# A nanobody against an actinomycete VOC family protein

The nanobody covers a stretch of β-sheet and adjoining loops on its target, a VOC family protein from Actinomycetes. The strands offer aromatic, aliphatic and charged side chains, while the loops are rich in acidic residues.

Target sequence: MSGRGLLGWPTWVGVVVEDLGSQRRFWGQLLGEPDSDAGPDYVQFDMGDGRRFELIERSKEPEYDRVRFQVGFEVDDIHKVRDELIKRGVEPITEIVADANTPWAYFRDPEGNVFEIKQRTSSTAS

Starting nanobody: QVQLQESGGGLVQPGGSLRLSCAASGSARRINFAGWYRQAPGKQRELVAAINHFGDTYYADSVKGRFTISRDNAKNTVYLQMNSLKPEDTAVYYCTALLLFTTNQYWGQGTQVTVSS

Predicted complex (target, then binder):
Amino acid sequence: MSGRGLLGWPTWVGVVVEDLGSQRRFWGQLLGEPDSDAGPDYVQFDMGDGRRFELIERSKEPEYDRVRFQVGFEVDDIHKVRDELIKRGVEPITEIVADANTPWAYFRDPEGNVFEIKQRTSSTAS
Amino acid sequence: QVQLQESGGGLVQPGGSLRLSCAASGSARRINFAGWYRQAPGKQRELVAAINHFGDTYYADSVKGRFTISRDNAKNTVYLQMNSLKPEDTAVYYCTALLLFTTNQYWGQGTQVTVSS
Repeated sequence: MSGRGLLGWPTWVGVVVEDLGSQRRFWGQLLGEPDSDAGPDYVQFDMGDGRRFELIERSKEPEYDRVRFQVGFEVDDIHKVRDELIKRGVEPITEIVADANTPWAYFRDPEGNVFEIKQRTSSTAS
Repeated sequence: QVQLQESGGGLVQPGGSLRLSCAASGSARRINFAGWYRQAPGKQRELVAAINHFGDTYYADSVKGRFTISRDNAKNTVYLQMNSLKPEDTAVYYCTALLLFTTNQYWGQGTQVTVSS
């Protein structure tokens, strides 16, 4: 059993902001140019090693009102972690969504907040 | 209130193609996770394809190489391009989405795909 617990360090963190324009300028000066500016309400910064820092502008919709941030956690063995989370009564939203490189799954905490678990892909893939 | 609207289903011959669309309405925002499930009569619902907000994709083995999931963030729409369709692809296809920074998963009403001569 790892001394770090069941979930690893985040592969991504997203923060809800009130004014995306000013926040994009602030973080851009510290982090560099964002990866994508595809929408007027969302910005993503590449932090290296497949990790991301994200900003999203707060929506006027009630369901966004209480959300402050979201996190995707790195895990060593996504099947083992998913089974353990379910055994502990953590609500799964999805099955394990596997591809050739980066399996992931989504869960809810006891207050309904969404988080992701994501298995780091092997660097030895051909 | 956010709702998902599927379109693009129908009757097609074996070997044919269909493109399913799933559009989020209301004040929907960027998709965190979106997926397509299908359920044939007498079978369990199965995940067919999925995409997250980084663009990582998943495909069930039974459709890999024939189906392609993609998204258009400007339109809050997810697509499933289905090529080389087979009779065993016959099912009701449901889209689901988890919108970025929401607490709810949304589901569409389903669209019928029938592959038959």

All structures and binding effects are computed, not measured. Numbering is sequential along each chain, without an antibody scheme. Each mutant is built on and compared with the baseline, the best design so far.

## 1. p.Thr103Ile

In CDR3, Thr103 rests against target Gly112, and its backbone hydrogen-bonds to target Arg108. Isoleucine is predicted to impair binding. No reliable complex emerges, leaving the cause unclear.

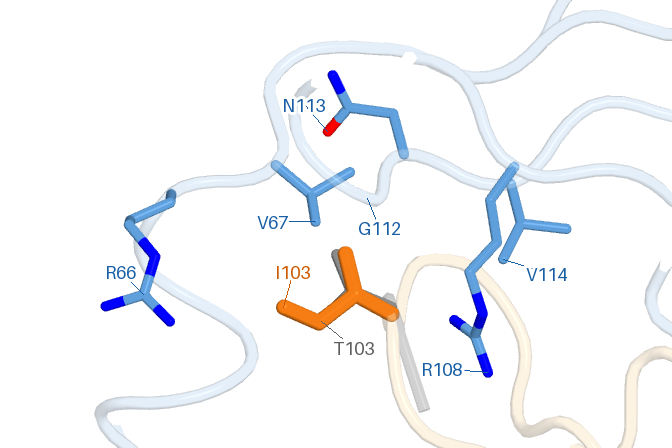
Binder p.Thr103Ile, old side chain gray and new orange, with target Arg108, Gly112 and Val114 in blue. Dashes in these pictures mark polar contacts in a single prediction; the text goes by what most predictions agree on, which may be fewer bonds.

## 2. p.Thr102Asn and p.Tyr106Lys

In CDR3, Thr102 lies against target Tyr64, and binder Tyr106 grazes target Glu63. This mutant is more likely to bind, by the model, and becomes the baseline. Asn102 adds a hydrogen bond to target Tyr64, while Lys106 finds no lasting partner. The amide's bond may explain the gain, but neither mutation is isolated here.

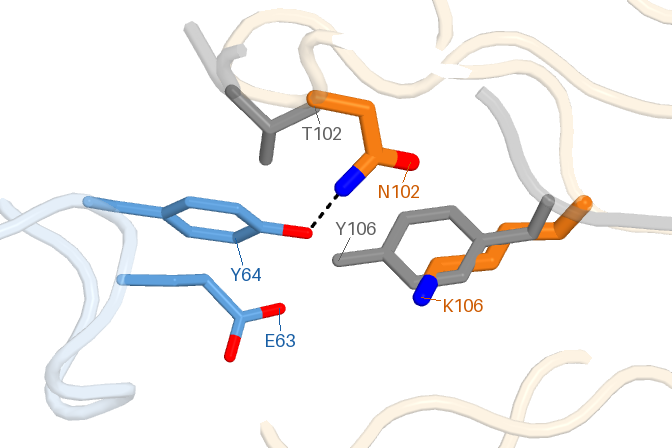
Binder p.Thr102Asn and p.Tyr106Lys with target Glu63 and Tyr64.

## 3. p.Ser27Glu

Ser27 of CDR1 skims target Ser59, Lys60 and Glu61. The mutation is predicted to impair binding. Glu27 presses against target Glu61, where the two negative charges probably repel.

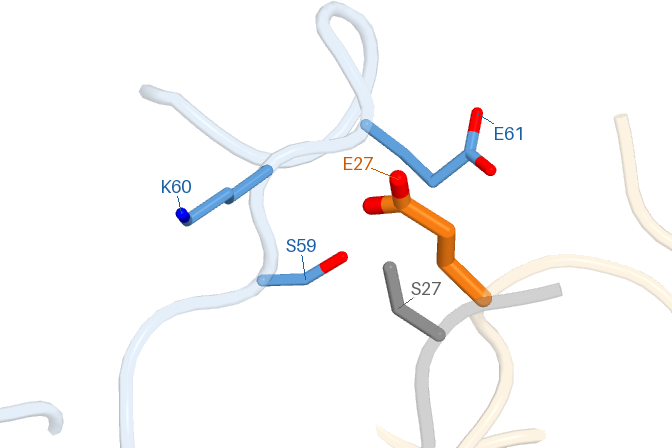
Binder p.Ser27Glu with target Ser59, Lys60 and Glu61.

## 4. p.Phe101Pro

Phe101 of CDR3 nestles against target Val16, Tyr64 and Val67. With proline, the nanobody is less likely to bind, by the model. Pro101 meets target Ser59 and Tyr64, and its compact ring apparently cannot reach the hydrophobic valines.

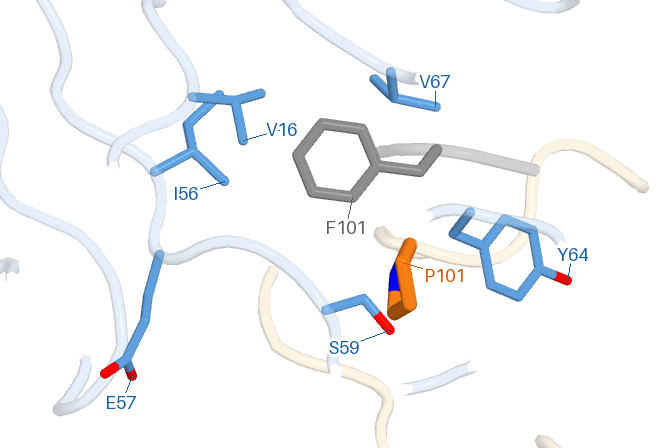
Binder p.Phe101Pro with target Val16, Ser59, Tyr64 and Val67.

## 5. p.Arg29Leu

Arg29 of CDR1 forms a salt bridge with target Glu61 and hydrogen-bonds to target Ser59 and, through its backbone, Asp41. Leucine is predicted to impair binding. The mutant's placement is uncertain, but a hydrocarbon side chain presumably suits this polar patch poorly.

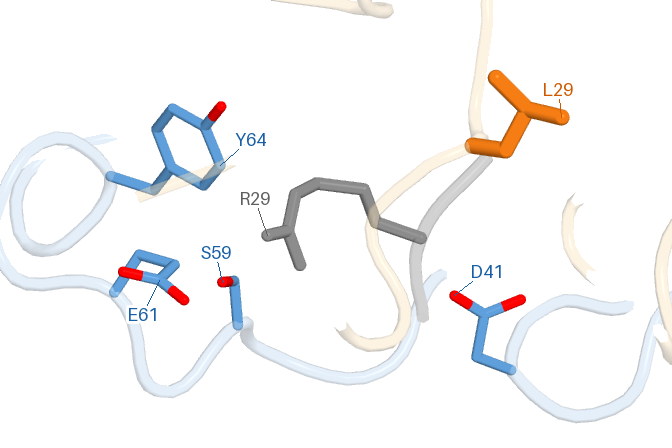
Binder p.Arg29Leu, laid onto the baseline pose, with target Asp41, Ser59 and Glu61.

## 6. p.Asp56Glu and p.Leu98Tyr

Asp56 of CDR2 touches target Thr102 and pairs with target Lys118, while Leu98 of CDR3 contacts target Ile93 and Tyr106. By the model, this mutant is far less likely to bind. It yields no dependable structure. Either larger side chain might crowd its site, and their effects cannot be separated.

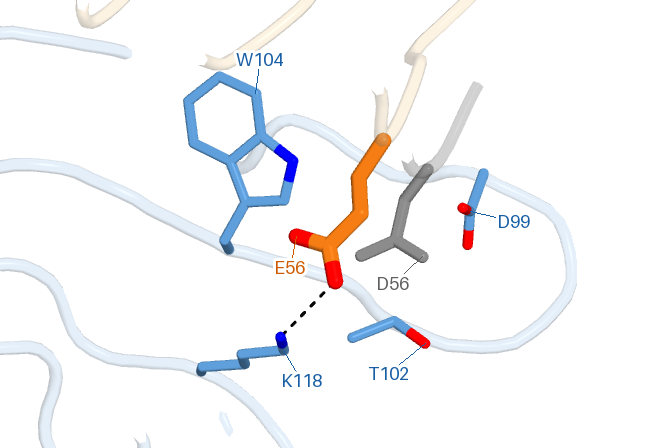
Binder p.Asp56Glu with target Thr102, Trp104 and Lys118.

## 7. p.Leu99Met

Leu99 of CDR3 has no consistent partner on the target. Methionine here is predicted to impair binding. It only brushes target Tyr64, and contacts shift elsewhere, including a lost hydrogen bond between binder Tyr37 and target Glu95. The local contacts do not explain the result.

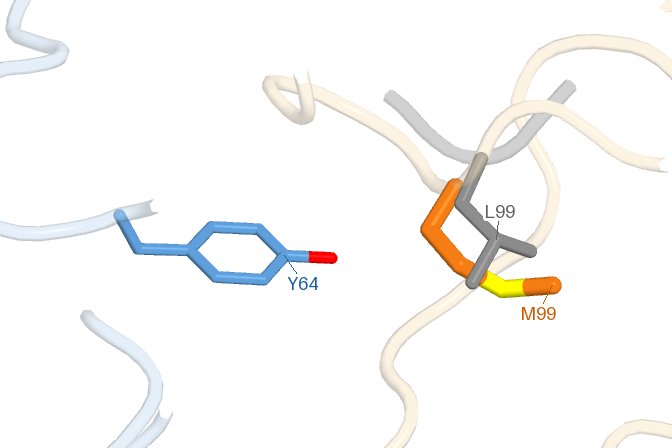
Binder p.Leu99Met with target Tyr64.

## 8. p.Arg29Asn

Binder Arg29 engages target Asp41, Ser59 and Glu61. The asparagine mutant is less likely to bind, by the model. Asn29 makes only glancing contacts. Since leucine also fares poorly, arginine's reach and charge seem to matter more than polarity alone.

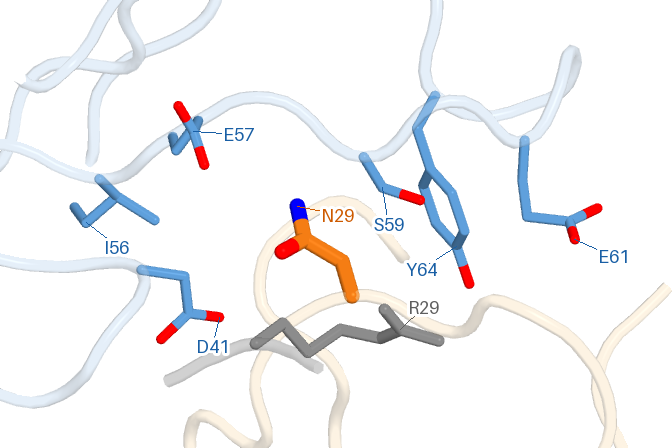
Binder p.Arg29Asn with target Asp41, Ser59 and Glu61.

## 9. p.Asn32Leu and p.Leu100Phe

Asn32 of CDR1 hydrogen-bonds to target Gln70 and holds target Tyr106 through packing and a backbone hydrogen bond. Leu100 of CDR3 touches target Ile56. The pair is predicted to improve binding and is carried forward.

Both new side chains reach target Trp12, keeping the contacts with target Tyr106 and Ile56 but giving up the Gln70 bond. Burying the indole under nonpolar groups plausibly outweighs that loss, although neither mutation can be credited alone.

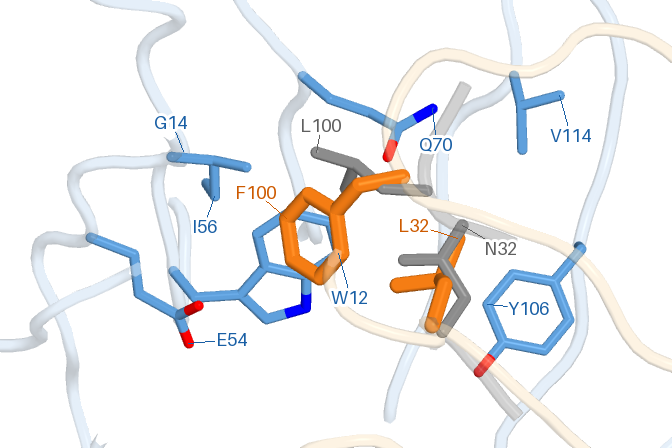
Binder p.Asn32Leu and p.Leu100Phe with target Trp12, Ile56, Gln70 and Tyr106.

## 10. p.Thr103Ile

In the new baseline, binder Thr103 still contacts target Arg108 and Gly112. Isoleucine is again predicted to impair binding. It keeps the backbone bond but leans on target Val114 instead of Gly112, and CDR1 loses hydrogen bonds to target Glu57, Ser59 and Glu61. The extra bulk may nudge the nanobody out of position.

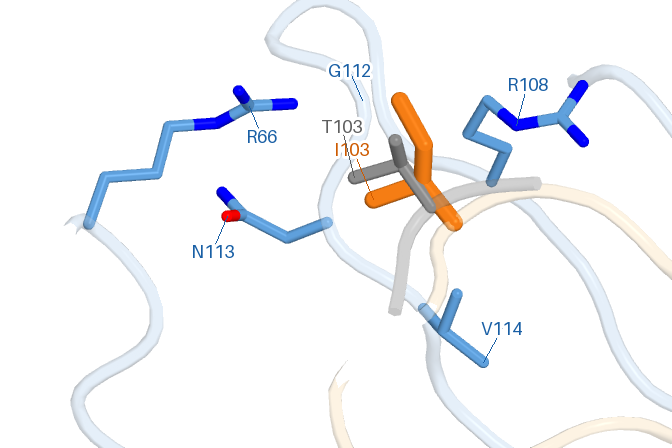
Binder p.Thr103Ile with target Arg108, Gly112 and Val114.

## 11. p.Leu32Lys and p.Phe101Leu

Binder Leu32 contacts target Trp12 and Tyr106. Binder Phe101 now fills a pocket including target Gly14, Val16, Ile56, Val67 and Phe69, its backbone bonded to target Gln70. The mutant is much less likely to bind, by the model.

Lys32 bonds to target Gln70 but leaves Trp12, while Leu101 loses the backbone bond and much of the pocket. Poorer hydrophobic burial at either site could be responsible.

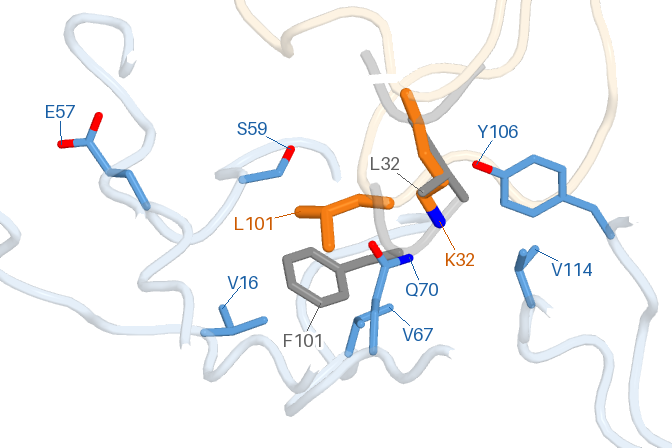
Binder p.Phe101Leu and p.Leu32Lys with target Val16, Val67, Gln70 and Tyr106.

## 12. p.Arg29Tyr and p.Leu98Lys

Binder Arg29 now pairs with target Asp41 and bonds to the backbone of target Glu57 and Arg58. Binder Leu98 sits against target Tyr106 and Val114. Together the mutations are predicted to impair binding severely. No trustworthy pose results, but removing a salt bridge and placing a charge on a nonpolar patch are both plausible costs.

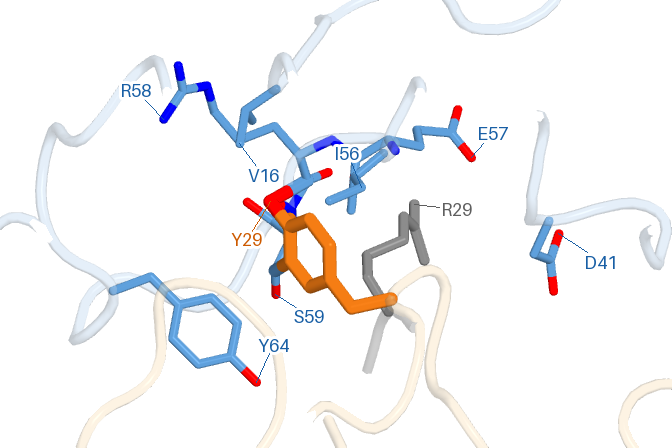
Binder p.Arg29Tyr with target Asp41, Glu57, Arg58 and Tyr64.

## 13. p.Phe54Gly and p.Phe101Val

Phe54 of CDR2 covers target Trp12 and Arg52, while binder Phe101 occupies its pocket. By the model, this mutant is less likely to bind. Gly54 makes no persistent contact, and Val101 only grazes residues such as target Tyr64 and Val67. Lost aromatic packing at one or both positions is the likely cause.

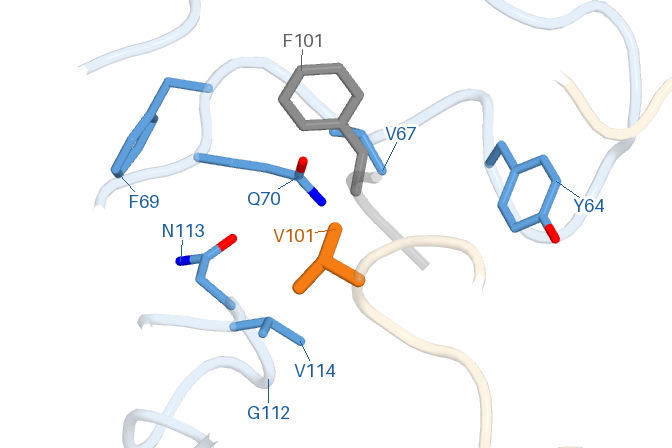
Binder p.Phe101Val with target Tyr64, Val67, Phe69 and Gln70.

## 14. p.Lys106Tyr

In this baseline, binder Lys106 forms a salt bridge with target Glu63. Restoring the original tyrosine is predicted to improve binding, and the mutant becomes the baseline.

The tyrosine scarcely reaches target Glu63, which now hydrogen-bonds to binder Ser27. Binder His53 gains bonds to target Trp12 and Arg52, while CDR1 loses some others. The benefit may therefore be indirect, and the salt bridge appears dispensable.

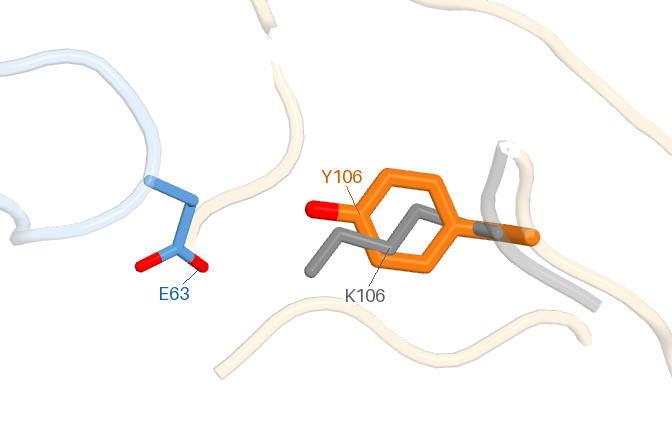
Binder p.Lys106Tyr with target Glu63.

## 15. p.Ser27His and p.Thr103His

Binder Ser27 touches target Glu61 and bonds to Glu63, while binder Thr103 meets target Arg108 and Gly112. The mutant is far less likely to bind, by the model. His27 bonds to target Glu61 and His103 to the backbone of target Gly112, but binder Arg29 loses contacts with target Ile56, Glu57 and Ser59. One or both rings may displace CDR1.

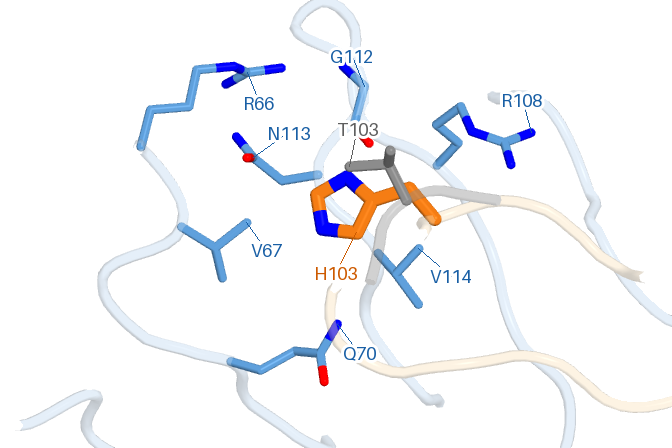
Binder p.Thr103His with target Val67, Arg108, Gly112 and Val114.

## The resulting design

Mutant 14 is the best overall and, by the model, far more likely to bind than the starting nanobody. It carries p.Asn32Leu, p.Leu100Phe and p.Thr102Asn, and its interface is predicted with confidence.

Final sequence: QVQLQESGGGLVQPGGSLRLSCAASGSARRILFAGWYRQAPGKQRELVAAINHFGDTYYADSVKGRFTISRDNAKNTVYLQMNSLKPEDTAVYYCTALLFFNTNQYWGQGTQVTVSS

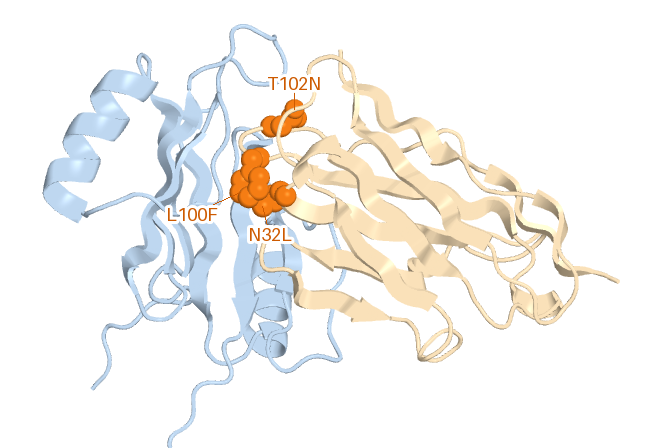
The final complex, target pale blue and binder pale orange, with side chains that differ from the start as orange spheres.

## What this target wants

The predictions favor a hydrophobic center, with binder Phe101 in the pocket around target Val16 and Phe69, binder Leu32, Phe54 and Phe100 on target Trp12, and binder Leu98 against target Ile93 and Tyr106.

Around it, they favor polar partners: a long, positive Arg29 near target Asp41, Asp56 opposite target Lys118, and Asn102 beside target Tyr64. Small hydroxyl-bearing residues suit binder positions 27 and 103, leucine is preferred to methionine at 99, and tyrosine to lysine at 106. The evidence for positions 32, 54, 56, 98, 100 and 102 comes only from paired mutations.

The predictions argue against shrinking Phe101, replacing Arg29, enlarging Thr103, placing an acid beside target Glu61 and, less certainly, bringing lysine into the hydrophobic center.